Designing a nanobody against FRMPD2

The chemical problem at this site on human FERM and PDZ domain-containing protein 2 (FRMPD2) was to satisfy two kinds of surface at once. A strand offered backbone hydrogen bonds, which demand close alignment, while nearby helical residues mixed positive, negative and nonpolar side chains. All structures and binding effects described here were computed rather than measured.

Target sequence: RDLCVVLLNGQHLEVKCDVESTVGAVFNAVTSFANLEELTYFGLAYMKSKEFFFLDSETRLCKIAPEGWREQPQKTSMNTFTLFLRIKFFVSHYGLLQHSLTRHQFYLQLRKDILEERLYCNEEILLQLGVLALQAEFGNYPKEQVESKPYFHVEDYIPASLIERMTALRVQVEVSEMHRLSSALWGEDAELKFLRVTQQLPEYGVLVHQVFSEKRRPEEEMALGICAKGVIVYEVKNNSRIAMLRFQWRETGKISTYQKKFTITSSVTGKKHTFVTDSAKTSKYLLDLCSAQHGFNAQMG

Starting nanobody: EVQLVESGGGLVQPGGSLTLSCAASGFTFSDYALAWYRQAPGKKRELVAGITSGGSTVYMDSVKGRFTISRDNAKNSVYLQMNSLRAEDTAVYYCAKEFGYDYLTEGYYFDYWGQGTLVTVSS

Computed backbone of the complex, before any changes:
Amino acid sequence: RDLCVVLLNGQHLEVKCDVESTVGAVFNAVTSFANLEELTYFGLAYMKSKEFFFLDSETRLCKIAPEGWREQPQKTSMNTFTLFLRIKFFVSHYGLLQHSLTRHQFYLQLRKDILEERLYCNEEILLQLGVLALQAEFGNYPKEQVESKPYFHVEDYIPASLIERMTALRVQVEVSEMHRLSSALWGEDAELKFLRVTQQLPEYGVLVHQVFSEKRRPEEEMALGICAKGVIVYEVKNNSRIAMLRFQWRETGKISTYQKKFTITSSVTGKKHTFVTDSAKTSKYLLDLCSAQHGFNAQMG
Amino acid sequence: EVQLVESGGGLVQPGGSLTLSCAASGFTFSDYALAWYRQAPGKKRELVAGITSGGSTVYMDSVKGRFTISRDNAKNSVYLQMNSLRAEDTAVYYCAKEFGYDYLTEGYYFDYWGQGTLVTVSS
Repeated sequence: RDLCVVLLNGQHLEVKCDVESTVGAVFNAVTSFANLEELTYFGLAYMKSKEFFFLDSETRLCKIAPEGWREQPQKTSMNTFTLFLRIKFFVSHYGLLQHSLTRHQFYLQLRKDILEERLYCNEEILLQLGVLALQAEFGNYPKEQVESKPYFHVEDYIPASLIERMTALRVQVEVSEMHRLSSALWGEDAELKFLRVTQQLPEYGVLVHQVFSEKRRPEEEMALGICAKGVIVYEVKNNSRIAMLRFQWRETGKISTYQKKFTITSSVTGKKHTFVTDSAKTSKYLLDLCSAQHGFNAQMG
Repeated sequence: EVQLVESGGGLVQPGGSLTLSCAASGFTFSDYALAWYRQAPGKKRELVAGITSGGSTVYMDSVKGRFTISRDNAKNSVYLQMNSLRAEDTAVYYCAKEFGYDYLTEGYYFDYWGQGTLVTVSS
């Protein structure tokens, strides 16, 4: 049987596997293909409702494959099995990463998360990051460039929402001017500066998942941000999220689940905060993700 | 609704063996840790053994080497094999399901236990 794994560079890798294969077997094949050596930060995830859900290495592929994947070898849009190689654990400083290829993967995911609006920051930082990505790919401003002629597609460097607010023409002009005035920088050096900027963002390394208030209507959507530092509770309105509560792990007493409910109990106040998820499986996943992120945080010290 | 039904208790002589069973329903069994607790008359309920969704086990010190916890995900069942039974093992045994994670003790904690099954070890 075949499954598709999407790499962070955008490459779609077809992996041949048995119906009894595990996620771990696929992960090993994919990371070997990509020549990755620092594997502890990465995992395989599936996408559901524009969210990534990481899989345990011992999970059998047949348990998570779309219907018909096992029985029908003929590929269709309904039985296509796609997984994603993603970063699950984000280091606090890129200098903790030992290999340049690992830092390049962090750069690729953070760039993609910026462009796809999974990672938010203000307009000035978005423009700066776009210029850094442009420098990483092309180096310095073209010396023979006519100022009014574009040499890049703005959509490849700047998120669609900012392009809509500023117009594509204004974005092109401002990014080009910033590129022209930038110091000489390209390749890995530009990627490192990109990492330095993004690791300072409040939502750096935050894995965001939709939830709902126990006491609110479904249209009052919420989200949980789970990261090495703890849990962030967001209110979501008009496709925008605002942090309402933050729990560092030292402020977290217990996390519990019951059916679709996910409850955080503060160790400081004893207060319970309950959220509703789409399934008991999602509630359990979020609890396990919290435990994994807490364990990672302890290892980083 | 979560249900846990214990069985297999009875009267047994010291040095004897029993196998306790727990049939579970109302949740995705394979996703959760399970445990056995026991409560002797006048005593607090105590953890006897636990097993994670991945099959890792933990035992209280007094039962290590004598008791074995196991699970069968196809039958939604958890078992406690009790060997070399002693009078001090006399208790009502309860099956429990993972309820949450306690960040102070850094471990799972359990809830939802049935009526229990009585084990009496007596000559």

Numbering is sequential along each chain and follows no antibody scheme. In the starting model, the binder's CDR3 loop lay along the strand, with F99, Y101 and Y103 making backbone hydrogen bonds to target T257, I255 and G253, respectively. Binder D31 and E98 formed salt bridges with target K281 and K284. Each step was compared with the parent, meaning the best design up to that point.

1. When D to E at position 31 and Y to W at position 103 were introduced, predicted binding was greatly weakened. In the parent, D31 in CDR1 paired with target K281, and Y103 lay against target W249, T252, G253, K254, I255 and H294. The variant could not be placed reliably, so its contacts were uncertain. Tryptophan may have been too bulky for that spot, but the two mutations were not separated. The parent was kept.

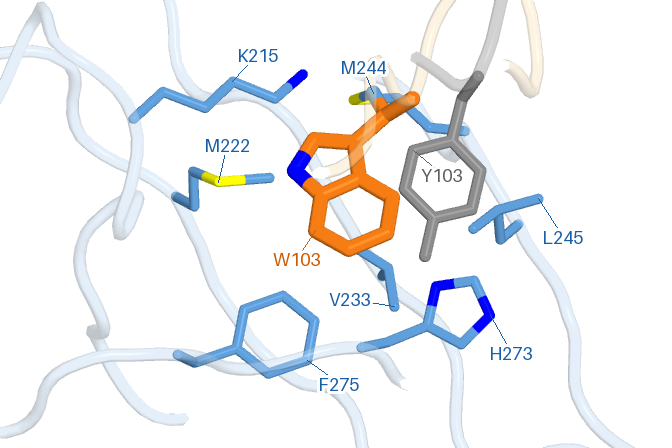
Y to W at position 103, with the old binder laid onto the new pose, the old side chain gray, the new one orange, and target residues including M222, H273 and F275 blue. These views use one predicted model apiece and draw its polar contacts as dashes; some don't hold up in repeat predictions, and the text doesn't count them.

2. The variant with E to G at position 106 and G to T at position 107 showed a predicted loss of affinity. Binder E106 had only grazed target H294, and neither new CDR3 residue held a steady contact. Binder Y112 also lost its packing against target Y258, which suggested an indirect effect on loop shape. The pair was not adopted.

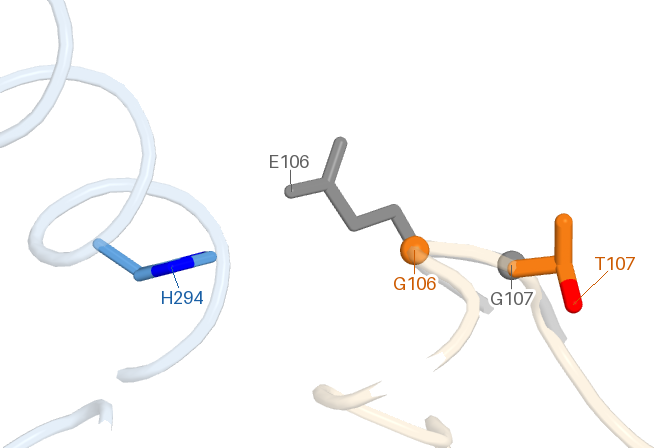
E to G at position 106 and G to T at position 107, shown with target H294.

3. With E to G at position 106 and G to E at position 107, the binder was expected to bind far less avidly. No dependable pose emerged, and losing a light touch on target H294 hardly explained so large a drop. Glycine permits backbone angles that other residues disfavor, so moving it may have disturbed the loop. The starting design remained the parent.

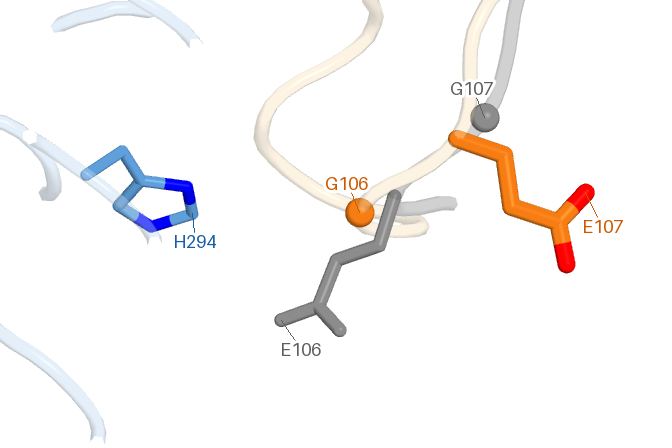
E to G at position 106 and G to E at position 107, shown with target H294.

4. According to the prediction, the variant with Y to S at position 103, E to G at position 106 and G to E at position 107 bound about as well as the parent. It sat differently, however. Binder S103 hydrogen-bonded to the backbone of target T257 and leaned on Y258, while binder E107 formed a salt bridge with target K284. Only the serine distinguished this variant from step 3, so it apparently allowed an alternative arrangement in which the glutamate found a partner. The parent stayed.

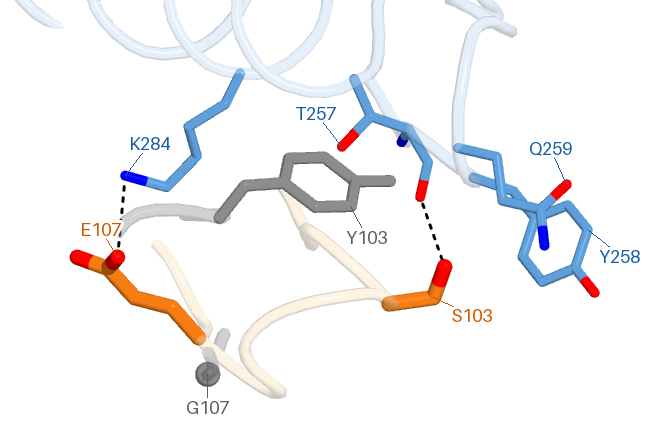
Y to S at position 103 and G to E at position 107, with target T257, Y258 and K284 and the old binder laid onto the new pose.

5. Introducing Y to I at position 103, E to G at position 106 and G to T at position 107 slightly raised predicted affinity. Binder I103 kept the backbone bond to target G253 and the packing against W249, T252 and H294, but gave up K254 and I255. Binder Y101 gained contacts with target L287 and S291 and a hydrogen bond to H294. The comparison with step 2 isolated isoleucine as the helpful change in this background, perhaps because a smaller nonpolar side chain let Y101 settle against the helix. This variant became the parent.

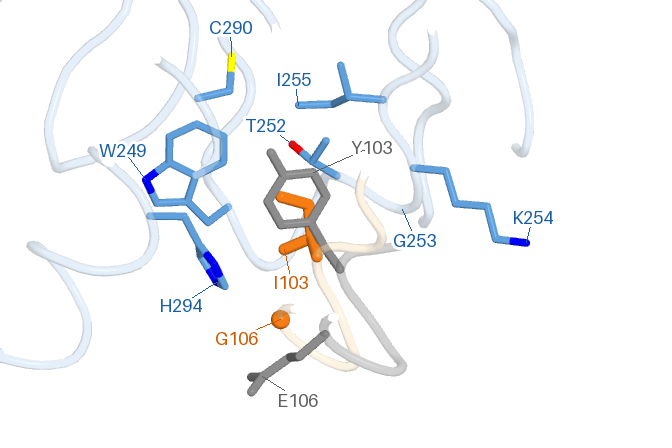
Y to I at position 103 and E to G at position 106, with target residues including W249, G253 and H294.

6. The predicted verdict on I to S at position 103 with T to Y at position 107 was sharply reduced binding. The pose changed, and binder residue 103 left the patch around target W249 for T257 and Y258. Binder Y107 found no steady partner, so the nonpolar packing was plausibly lost without the compensating salt bridge seen in step 4. Both mutations were discarded.

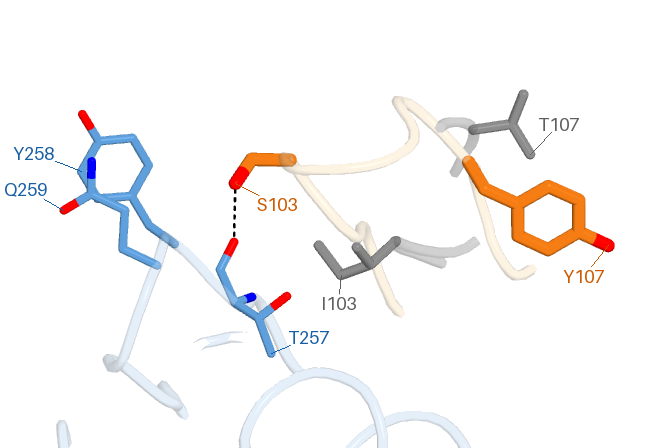
I to S at position 103 and T to Y at position 107, with target T257, Y258 and Q259 and the old binder laid onto the new pose.

7. When K to R at position 97, I to S at position 103 and T to E at position 107 went into the parent, modelled binding was weakened. In a changed pose, binder S103 again bonded to target T257. Binder R97 reached the backbone of target G253, and binder E107 paired with target K284 while lying near the like-charged D288. These new contacts may have partly offset the lost isoleucine packing, but the parent was retained.

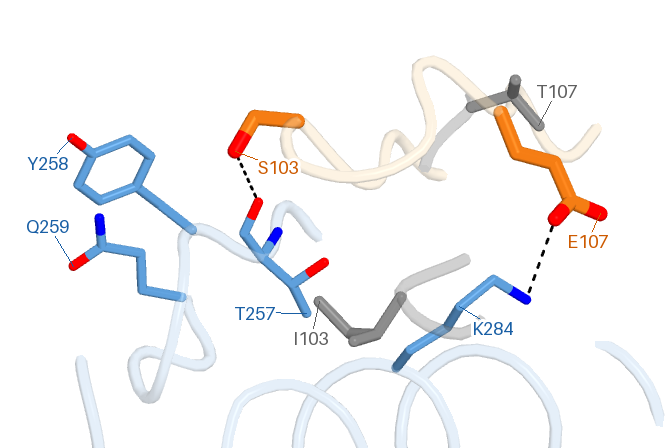
I to S at position 103 and T to E at position 107, with target T257, Y258 and K284 and the old binder laid onto the new pose.

8. The variant with I to S at position 103 and Y to T at position 108 showed a large predicted loss of affinity. In the parent, Y108 rested on target L287 and S291 and hydrogen-bonded to D288 and S291, a good use of a ring with a polar tip. T108 made no lasting contact, and S103 shifted to target T257 as the pose changed. Either loss could have contributed, and neither mutation was kept.

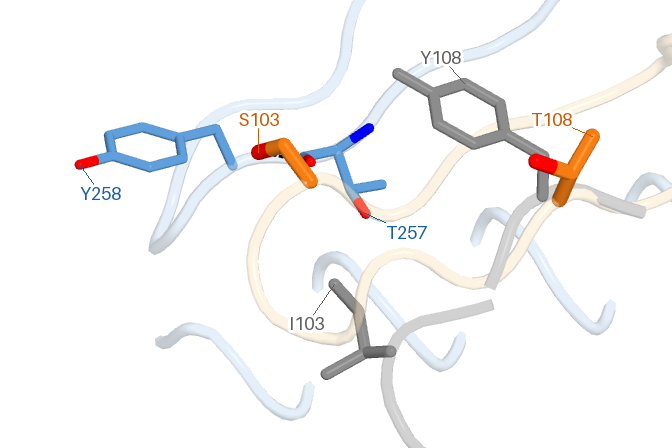
I to S at position 103 and Y to T at position 108, with target T257 and Y258 and the old binder laid onto the new pose.

9. With A to R at position 33 and I to V at position 103, the binder was predicted to bind more avidly. V103 preserved the isoleucine's contacts and added target I255, consistent with a good fit for a compact branched side chain. In CDR1, A33 had made no steady contact, and R33 now lay near target K284, a pairing of like charges that did not explain a gain. The credit could not be divided, and both mutations entered the new parent.

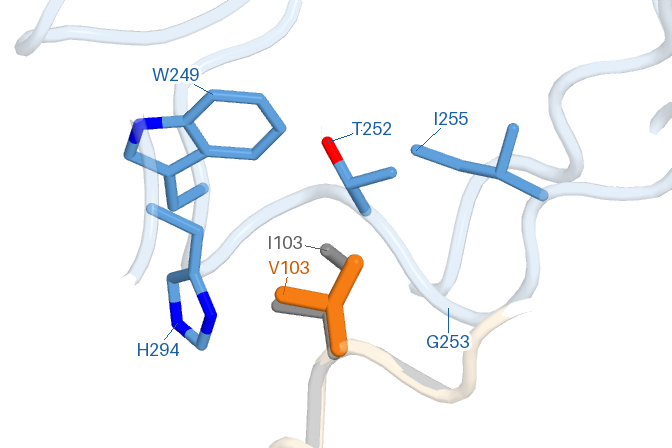
I to V at position 103, with target W249, T252, G253, I255 and H294.

10. According to the prediction, the variant with R to A at position 33, Y to T at position 101 and V to S at position 103 bound far worse than the parent. Binder T101 still made backbone bonds to the strand but lacked the tyrosine's contacts with target L287, S291 and H294. Binder A33 had no steady partner, and S103 moved to target T257 and Y258 in another altered pose. Backbone pairing apparently could not replace the lost packing, and the parent stood.

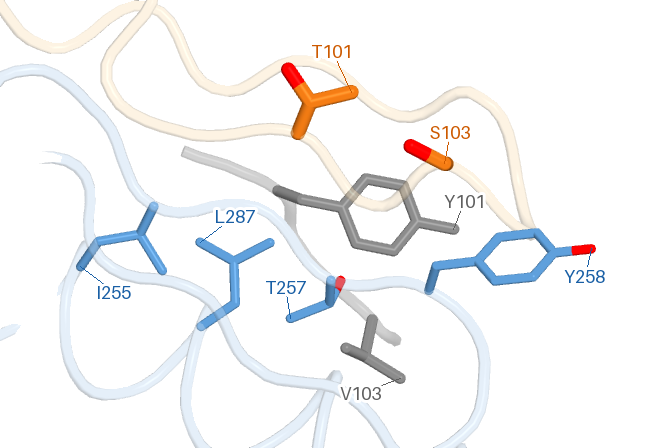
Y to T at position 101 and V to S at position 103, with target I255, T257, Y258 and L287 and the old binder laid onto the new pose.

11. Introducing G to Y at position 50, F to T at position 99, L to E at position 104 and T to K at position 107 raised computed affinity slightly. Binder T99 lost the phenylalanine's contact with target S256 but kept the backbone bond to T257, a role suited to threonine's preference for extended conformations. Binder E104 settled against target G253, which leucine had only brushed. Neither Y50 in CDR2 nor K107 engaged the target steadily. The source of the small gain was unclear, and all four were carried forward.

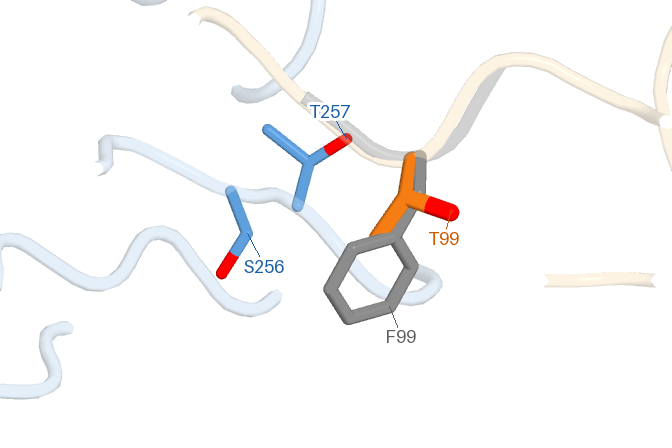
F to T at position 99, with target S256 and T257.

12. The computed verdict on D to E at position 31 with K to T at position 107 was essentially unchanged binding. In this parent, D31 formed a salt bridge with target K63, whereas E31 merely skimmed target K281 and K284. New hydrogen bonds from binder G54 and S56 to target E58 may have balanced that loss. Binder residue 107 still had no steady contact, and the parent was kept.

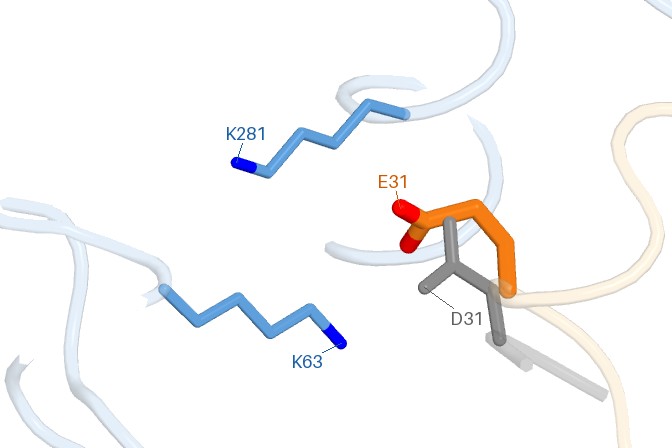
D to E at position 31, with target K63 and K281.

13. When E to Q at position 98 was introduced, predicted binding was greatly weakened. Binder E98 had packed against target K284 and formed a salt bridge with it, while Q98 only grazed target K284, L287 and D288. Binder Y101 and E104 also lost their packing on target L287 and G253, respectively, and new hydrogen bonds elsewhere did not compensate. Since glutamine is similar in size but neutral, this single mutation pointed to the charge as important, despite the nearby target D288. E98 stayed.

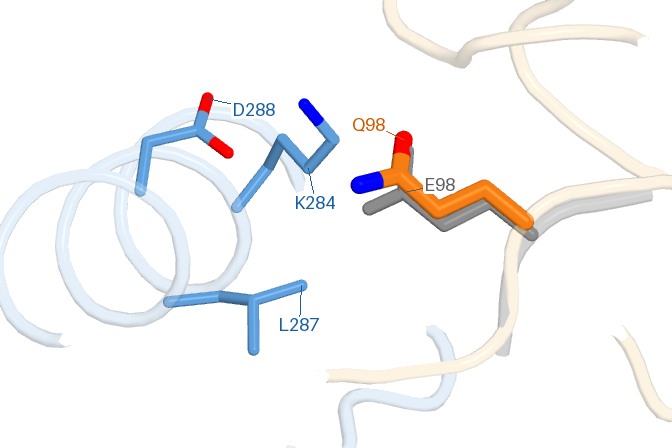
E to Q at position 98, with target K284, L287 and D288.

14. The variant with D to F at position 31 and Y to I at position 109 showed a predicted gain in affinity. Binder residue 31 traded its salt bridge with target K63 for packing against A280 and K281, and its backbone hydrogen-bonded to target K284. An alanine and the hydrocarbon stem of a lysine can plausibly accommodate a ring. Binder I109 kept the contact with target K254, and binder S56 gained a hydrogen bond to target E58, although binder D102, V103 and Y108 shed some contacts. Neither mutation was tested alone, and both were kept.

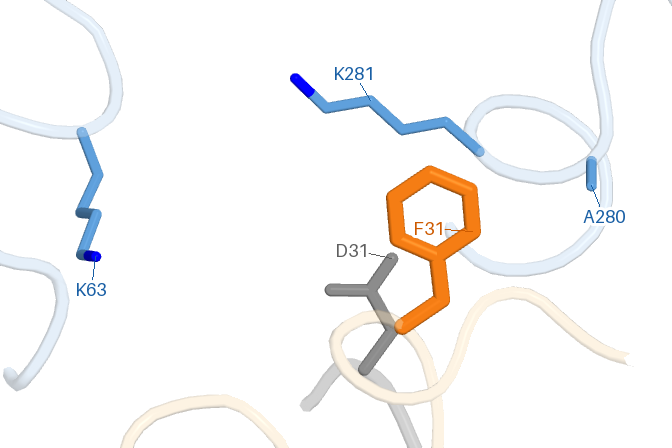
D to F at position 31, with target K63, A280 and K281.

The design from step 14 was the best overall, with a confidently modelled interface and far better predicted binding than the starting nanobody.

Final sequence: EVQLVESGGGLVQPGGSLTLSCAASGFTFSFYRLAWYRQAPGKKRELVAYITSGGSTVYMDSVKGRFTISRDNAKNSVYLQMNSLRAEDTAVYYCAKETGYDVETGKYIFDYWGQGTLVTVSS

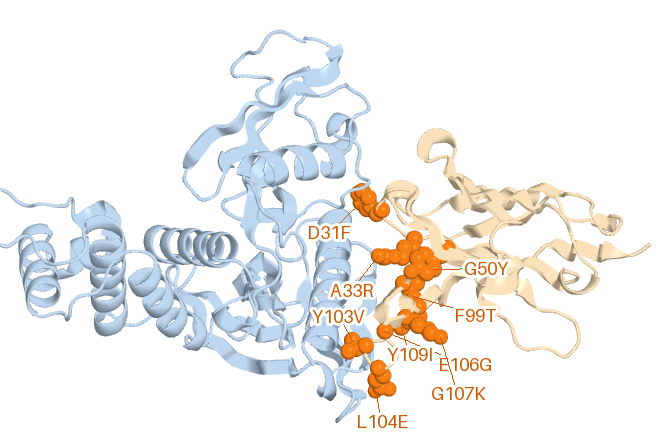
The whole final complex, with the target pale blue, the binder pale orange, and side chains that differ from the start as orange spheres.

The predictions favored a binder whose positions 99, 101 and 103 paired with the target strand's backbone while side chains covered the helix. Position 103 did best with a compact nonpolar residue, valine or isoleucine, against target W249 and H294. Binder tyrosines at 101 and 108 suited target L287 and S291, and glutamate at 98, facing target K284, had the most direct support. The best design also had phenylalanine at 31 against target A280 and K281, and arginine at 33 in a salt bridge with target D288, though neither contribution was isolated.

The predictions argued against neutralizing binder position 98 and, less certainly because other mutations came along, against tryptophan at 103 or threonine at 101 or 108. Serine at 103 was also best avoided, since it always came with a different pose and at most matched its parent's predicted binding.